Fitting a minibinder to replication initiator protein A

The binder covers a surface near the C-terminal end of replication initiator protein A from Bacillaceae, where a helix mixing charged and hydrophobic side chains runs into a loop at the tail of the sequence shown. The binder has 70 residues, mostly in two helices. Every structure here is a computer model, and every binding outcome is predicted from those models rather than measured.

Target: MYESVEKRSSYFEVYYELFGNEKTKSLNSNGIILYSMMANQIGLSKRPENIKKYTDENGQVFILFTEFQAKQKLNISKGTFFKLKKELKKIGLIDYHEQIGKKNGISTPIYVTSFEHWKKRELYNRRIVDEMPDFS

Starting binder: MSAEDRAENERMKAQLLEELNRLVARLNRMILRRYREAKSEEERRKREEQLKALERYARRRYEVLKEIFP

The two are predicted to dock like this:
């Protein structure tokens, strides 16, 4: 659990572009909000009191976001949470490894790509597709 | 650009470079296989041109990558 100071007026940003972008609009409102909460939580992981706990061996900052948090904060079911999490990974807004097996008590780190860098990657991908030669 | 932005930029650039290298390796193997299996000089020449095109495409993708992730 993150160590935090309770605040009366917590908020997080949601980019309007997420609702109109051709690839991200396939998420419903819950998916867009879930991503936005995850992206905001990266800021908490980066705080001095948290960063040591939430940085992997490669120096990459991650979050832990559970189905319990999804129920508590978004009132979405376990099934909906895992469906949205999988869709977010498919779109490339988050990444994680499914290390399910029999390893109890091991939380799976979630890596979040900022929307600005995600847009840069999408721009790159679009440009290279248009320039691909015919190899048939 | 913050140190954090720069680090994310470099991670994404490295990931895209790795993806490009895998794609180029796969296409190179495919074109070389077709070159070895070619039954005419015309087809062999086509495969040689495809290898040159692959090299130009890879170089172009490196250029685009540097432009977007400077």
């Amino acid at each position: 659990m993150y160590e935090s100071v309770e605040k009366r007026s917590s908020y997080f940003e949601v980019y309007y572009e997420l609702f109109g972008n051709e690839k991200t609009k396939s998420l419903n409102s819950n998916g867009i909000i879930l991503y936005s909460m995850m992206a905001n939580q990266i800021g908490l992981s980066k705080r001095p009191e948290n960063i040591k706990k939430y940085t992997d061996e490669n120096g990459q900052v991650f979050i832990l976001f559970t189905e319990f948090q999804a129920k508590q904060k978004l009132n979405i079911s376990k099934g909906t949470f895992f469906k949205l999490k999988k869709e977010l990974k498919k779109i490339g807004l988050i990444d994680y490894h499914e290390q399910i097996g029999k390893k109890n008590g091991i939380s799976t780190p979630i890596y979040v790509t900022s929307f600005e860098h995600w847009k840069k990657r999408e721009l790159y991908n679009r440009r290279i597709v248009d320039e691909m030669p015919d190899f048939s | 650009m913050s140190a954090e932005d720069r680090a994310e930029n470099e991670r994404m650039k490295a990931q895209l470079l790795e993806e490009l290298n895998r794609l180029v390796a796969r296409l190179n193997r495919m074109i070389l296989r077709r070159y070895r299996e070619a039954k005419s000089e015309e087809e062999r020449r086509k495969r040689e041109e495809q290898l040159k095109a692959l090299e130009r495409y890879a170089r172009r993708r490196y250029e685009v990558l540097k432009e977007i992730f400077p």

Each design adds mutations to the parent sequence, meaning the best binder so far, and is compared with it.

Problem: How does D5S, in the binder's first helix, look for predicted binding?

Solution: Unremarkable, with predicted binding unchanged. D5 only grazes target H117, while S5 makes a backbone hydrogen bond with it. The new bond brings no evident benefit, and the parent sequence stays.

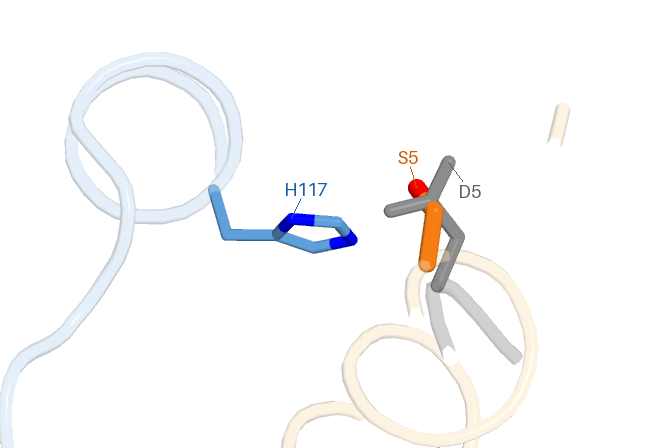
D5S beside target H117, with the old side chain gray, the new one orange and target residues blue. These views use one predicted model apiece and draw its polar contacts as dashes; the text goes by what most predictions agree on, which may be fewer bonds.

Problem: If M30L were made in the first helix, would predicted binding suffer?

Solution: No, it would hold steady. M30 brushes target F135, and the shorter leucine has no lasting contact. So marginal a touch seems dispensable. The mutation is not kept.

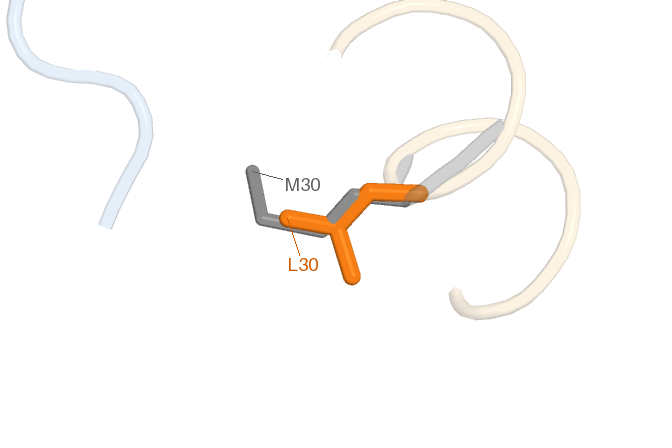
M30L, with the old binder laid onto the new pose and no target residue close enough to draw.

Problem: Describe the change in predicted affinity resulting from L20F+N28R, both in the first helix.

Solution: Predicted affinity rises. L20 has no stable contact, whereas the larger F20 packs against target I128. Position 28 stays off the target with either residue. Elsewhere, binder N9 gains a hydrogen bond to target H117, and binder E8 loses its bonds to target S114 and H117. The new hydrophobic contact is a plausible cause, but neither mutation is tested alone. Both enter the parent sequence.

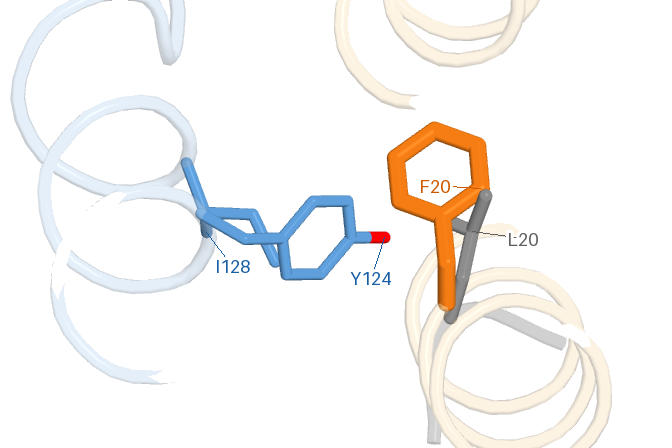
L20F with target Y124 and I128.

Problem: If I introduce E37R+Y57W, one in each helix, does predicted binding go down?

Solution: No, it holds steady. Position 37 remains out of contact. Y57 hydrogen-bonds to the backbone of target I128 and lies against target E131, M132 and P133. Tryptophan keeps all this and also packs on target I128 and F135. The broader contact does not improve the prediction, so neither mutation is kept.

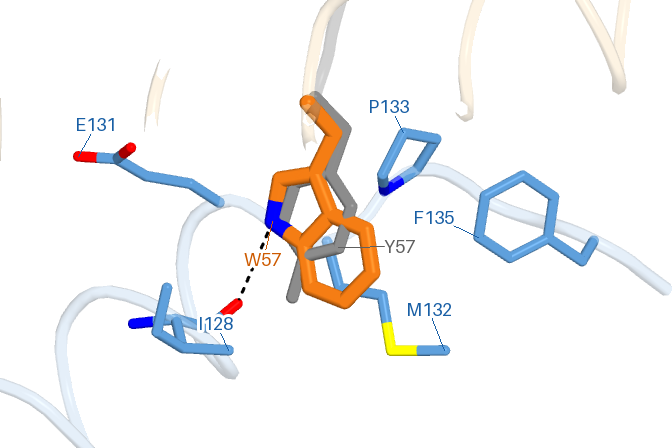
Y57W with target I128, E131, M132, P133 and F135.

Problem: Is the R11Q+R60E variant, again with one mutation in each helix, predicted to bind less well than the parent sequence?

Solution: Yes, much weaker binding is predicted. Position 11 exchanges packing on target Q60 for a hydrogen bond to it. Binder R60 forms a salt bridge with target E131, despite sitting near the like-charged target R127, but E60 holds no contact. Binder R61 takes up a bridge to E131, while binder K46 and R47 lose hydrogen bonds to the backbone of target S136. Repulsion between E60 and target E131 may be to blame, though R11Q cannot be cleared. The pair is dropped.

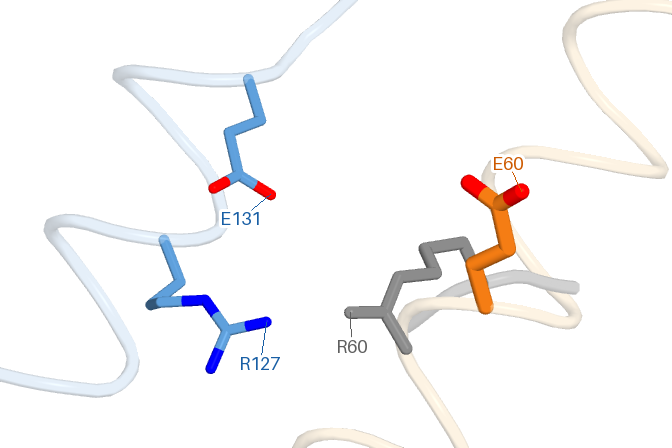
R60E with target R127 and E131.

Problem: In which direction does I68Y, at the end of the second helix, push predicted binding?

Solution: Downward. I68 rests against target K120, L123 and Y124. Tyrosine keeps L123 and Y124 but trades K120 for R127, and binder L23 loses touch with target M132. Binder Y57 and F69 gain contacts, yet these do not compensate. The site probably suits a compact aliphatic side chain better than a long ring with a polar tip. I68 stays.

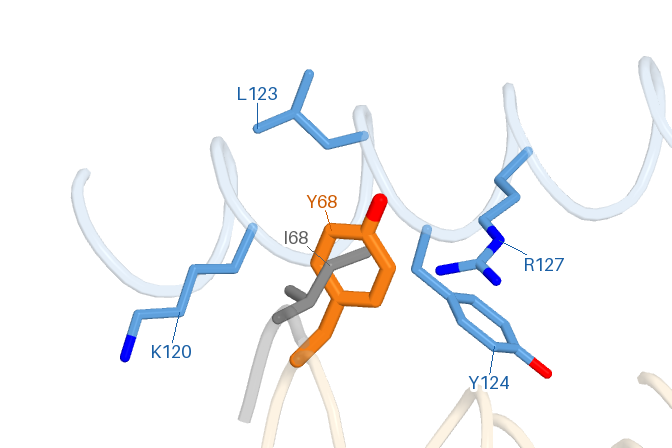
I68Y with target K120, L123, Y124 and R127.

Problem: How does R61M, in the second helix, look for predicted binding?

Solution: Promising, as predicted binding improves. In the parent sequence, R61 only skims target Y124 and I128. Methionine packs against both, and against target R127 and E131. A flexible, uncharged side chain probably settles on this partly hydrophobic patch more readily than arginine, whose charge is costly to bury. Binder N9 also gains a hydrogen bond to target K120. The improvement comes even though binder E67 loses its salt bridge to target R127 and binder R47 its bond to target S136. R61M joins the parent sequence.

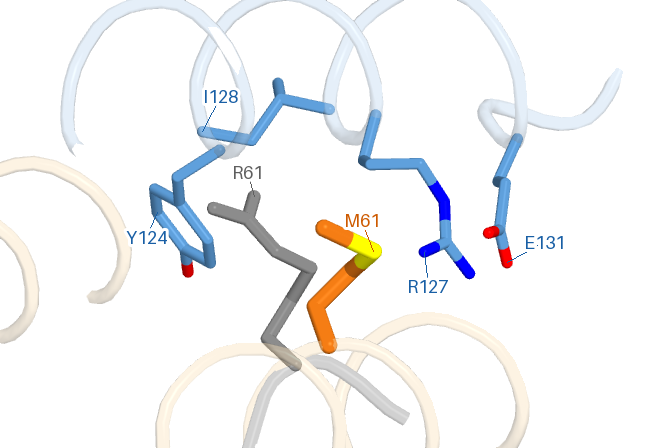
R61M with target Y124, R127, I128 and E131.

Problem: If Q50H were made in the second helix, would predicted binding suffer?

Solution: No, it would stay about level. Q50 packs on target F135 and hydrogen-bonds to the backbone of target S136. Histidine retains only the packing, which suggests that this bond adds little. The parent sequence keeps Q50.

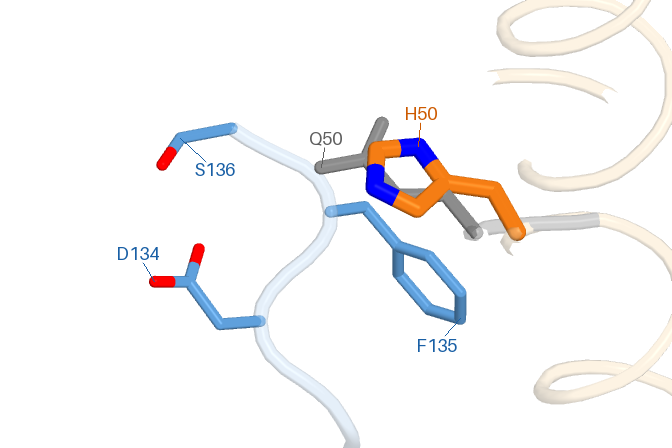
Q50H with target D134, F135 and S136.

Problem: Describe the change in predicted affinity resulting from D5S on the current parent sequence.

Solution: Predicted affinity holds steady. This time both aspartate and serine merely graze target H117, and the backbone hydrogen bond seen earlier is absent. Position 5 looks peripheral, and D5 remains.

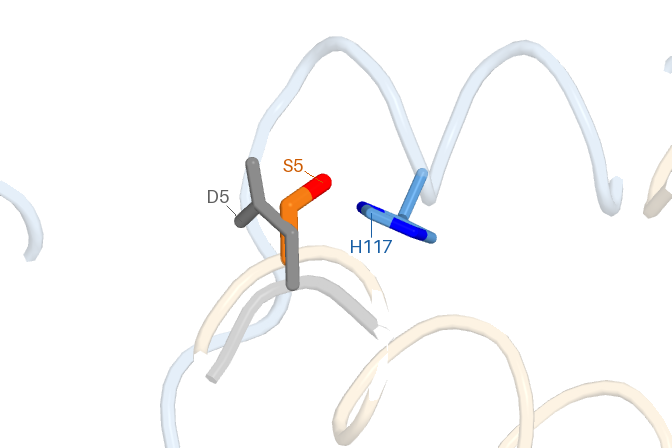
D5S with target H117.

Problem: If I introduce R22A+Q50H, does predicted binding go down?

Solution: No, it is about the same. Position 22, in the first helix, has no steady contact before or after. H50 again keeps the packing on target F135 and gives up the bond to target S136. Since Q50H alone is neutral, R22A appears neutral too. Neither is carried forward.

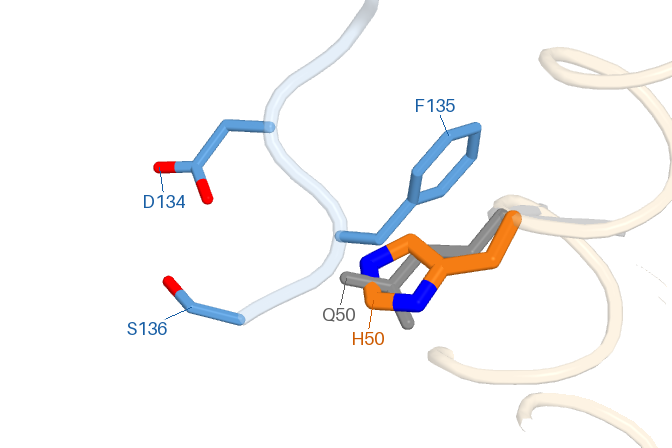
Q50H with target D134, F135 and S136.

Problem: Is the L27M variant predicted to bind less well than the parent sequence?

Solution: No, comparable binding is predicted. L27, in the first helix, packs on target F135, and the longer methionine reaches target M132 as well. Either hydrophobic side chain seems to serve, so L27 stays.

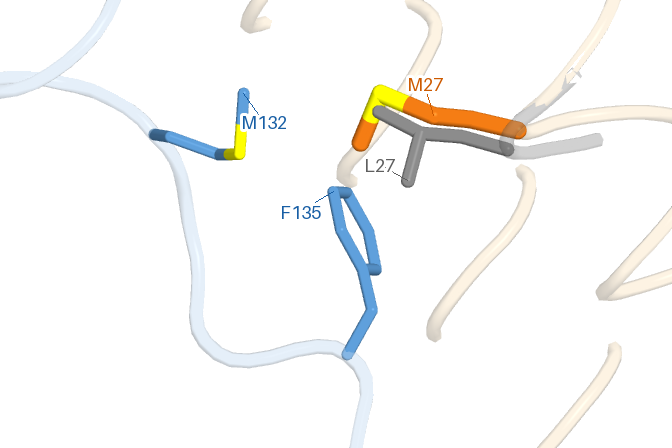
L27M with target M132 and F135.

Problem: In which direction does A7E, in the first helix, push predicted binding?

Solution: Nowhere; it stays put. Neither residue engages the target. Neighboring binder residues E8 and N9 pick up hydrogen bonds to target S114 and H117 respectively, without apparent effect. The parent sequence is unchanged.

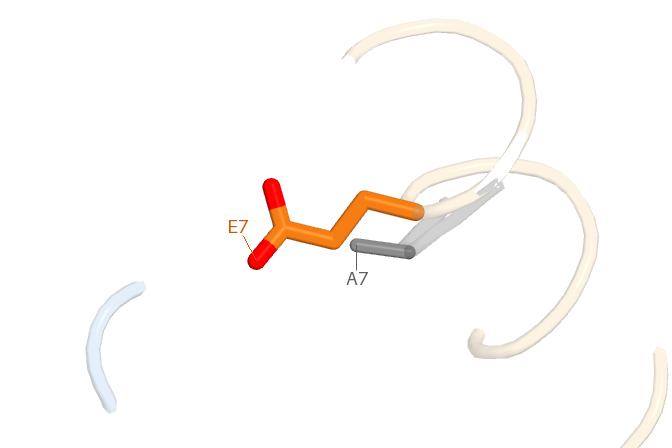
A7E, with no target residue close enough to draw.

Problem: How does I31L+F69Q look for predicted binding?

Solution: Poor; predicted binding deteriorates. Position 31, in the first helix, packs on target F135 either way. F69, in the binder's closing loop, packs against target K120, whereas Q69 makes only a backbone hydrogen bond with it. Binder N9 also loses its bonds to target H117 and K120, although binder E8, R11 and M12 gain contacts. Removing the ring from the lysine's hydrocarbon stretch is the likelier cause, but the mutations are not separated. Both are discarded.

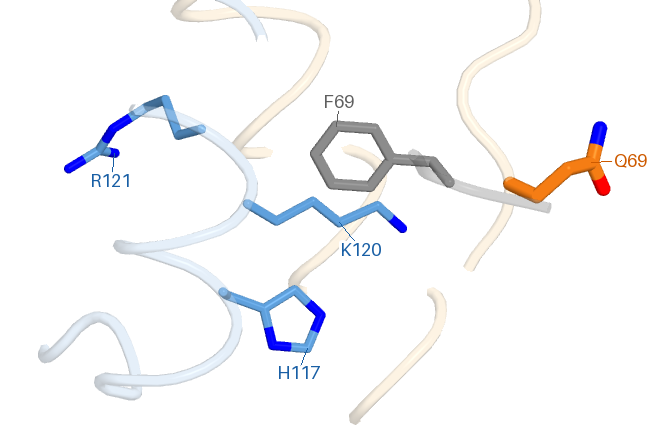
F69Q with target H117, K120 and R121.

Problem: If E4G+L16F were made in the first helix, would predicted binding suffer?

Solution: Yes, severely. E4 packs against target K46 and forms a salt bridge with it, and glycine loses both interactions. F16 keeps leucine's contacts with target R121 and Y124 and adds K120. Nearby, binder M12 loses its packing on target R121 and binder N9 its bond to target K120, while binder E19 gains a salt bridge to R121. The lost bridge, glycine's tendency to loosen helices and crowding by the ring could each contribute. Neither mutation is kept.

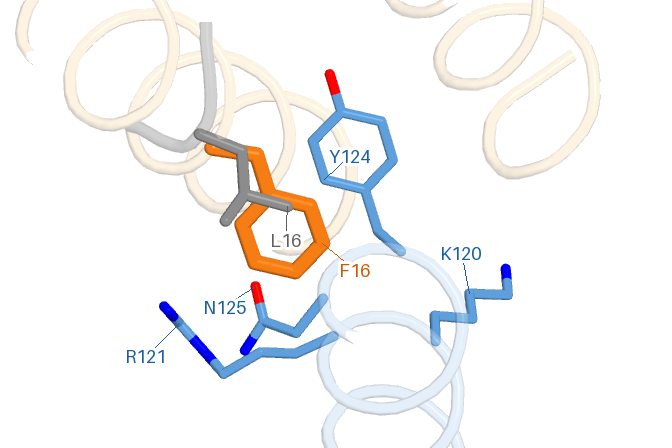
L16F with target K120, R121, Y124 and N125.

Problem: Describe the change in predicted affinity resulting from M1Q+R44K.

Solution: Predicted affinity is essentially unchanged. Position 1 is at the binder's N-terminus and position 44 in its second helix. Neither has a stable target contact before or after, which probably explains the indifference. The parent sequence stands.

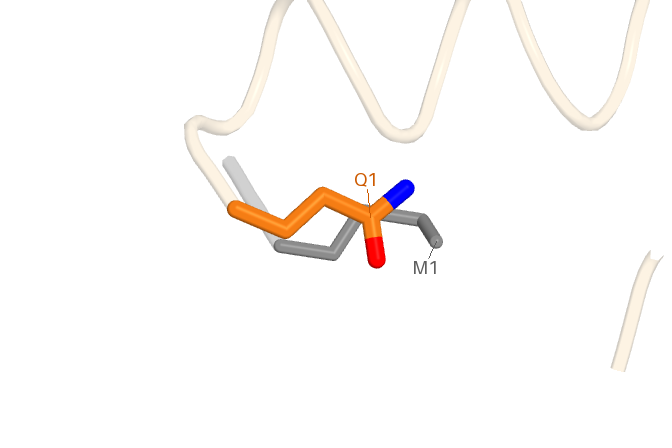
M1Q, with no target residue close enough to draw.

Problem: If I introduce F20N+R60F, does predicted binding go down?

Solution: No, it holds steady. Position 20 swaps packing on target I128 for a hydrogen bond to target Y124. F60 packs on target E131, giving up the salt bridge but also removing a positive charge beside target R127. Binder E67 regains its bridge to R127, while binder M61 loses contact with target Y124 and R127. Gains and losses may cancel, but neither F20 nor R60 appears indispensable. The pair is not adopted.

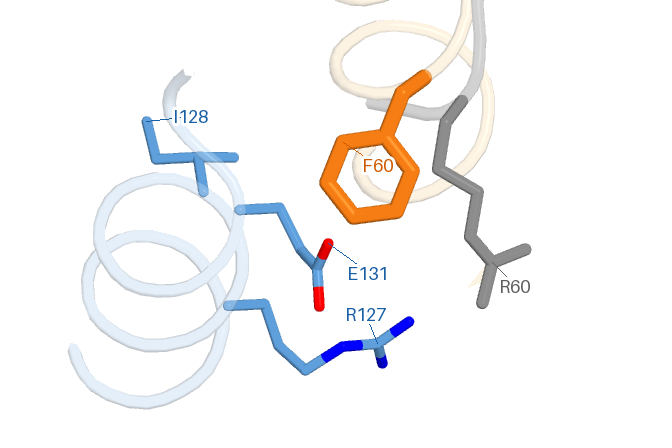
R60F with target R127, I128 and E131.

The best design overall carries L20F+N28R+R61M. It is predicted to bind far better than the starting binder, and its interface is modelled with confidence.

Final binder: MSAEDRAENERMKAQLLEEFNRLVARLRRMILRRYREAKSEEERRKREEQLKALERYARRMYEVLKEIFP

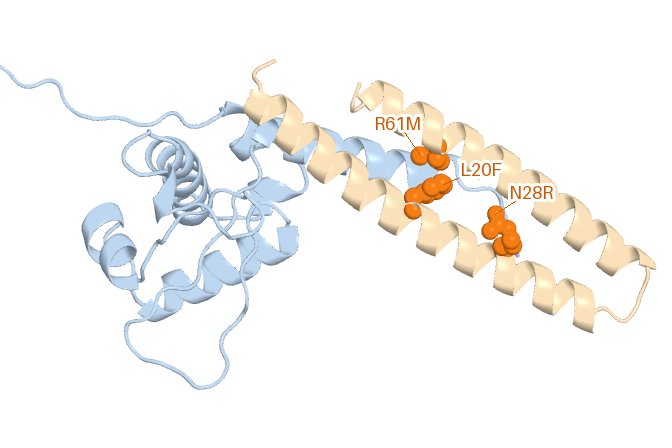
The final complex, with the target pale blue, the binder pale orange and side chains that differ from the start as orange spheres.

The predictions favor hydrophobic packing along the target helix from H117 to E131. Methionine at binder position 61, against target Y124 and I128, is the clearest gain, and binder M12, L16, V64 and L65 line the same helix. Phenylalanine suits binder position 20, although asparagine is tolerated alongside R60F. Near target K120, the predictions favor compact isoleucine at binder position 68 and, less certainly, an aromatic ring at 69.

At the target's tail, binder L27, I31, Q50 and L54 surround F135, while binder Y57 covers target E131 to P133. Extra contacts here bring no predicted gain, and neither do the isolated hydrogen bonds picked up near the binder's N-terminus.

The predictions argue against tyrosine at binder position 68. With the caution that these mutations are tested only in pairs, they also favor keeping an acidic side chain at binder position 4 opposite target K46, keeping leucine at 16, and avoiding a negative charge at binder position 60 beside target E131.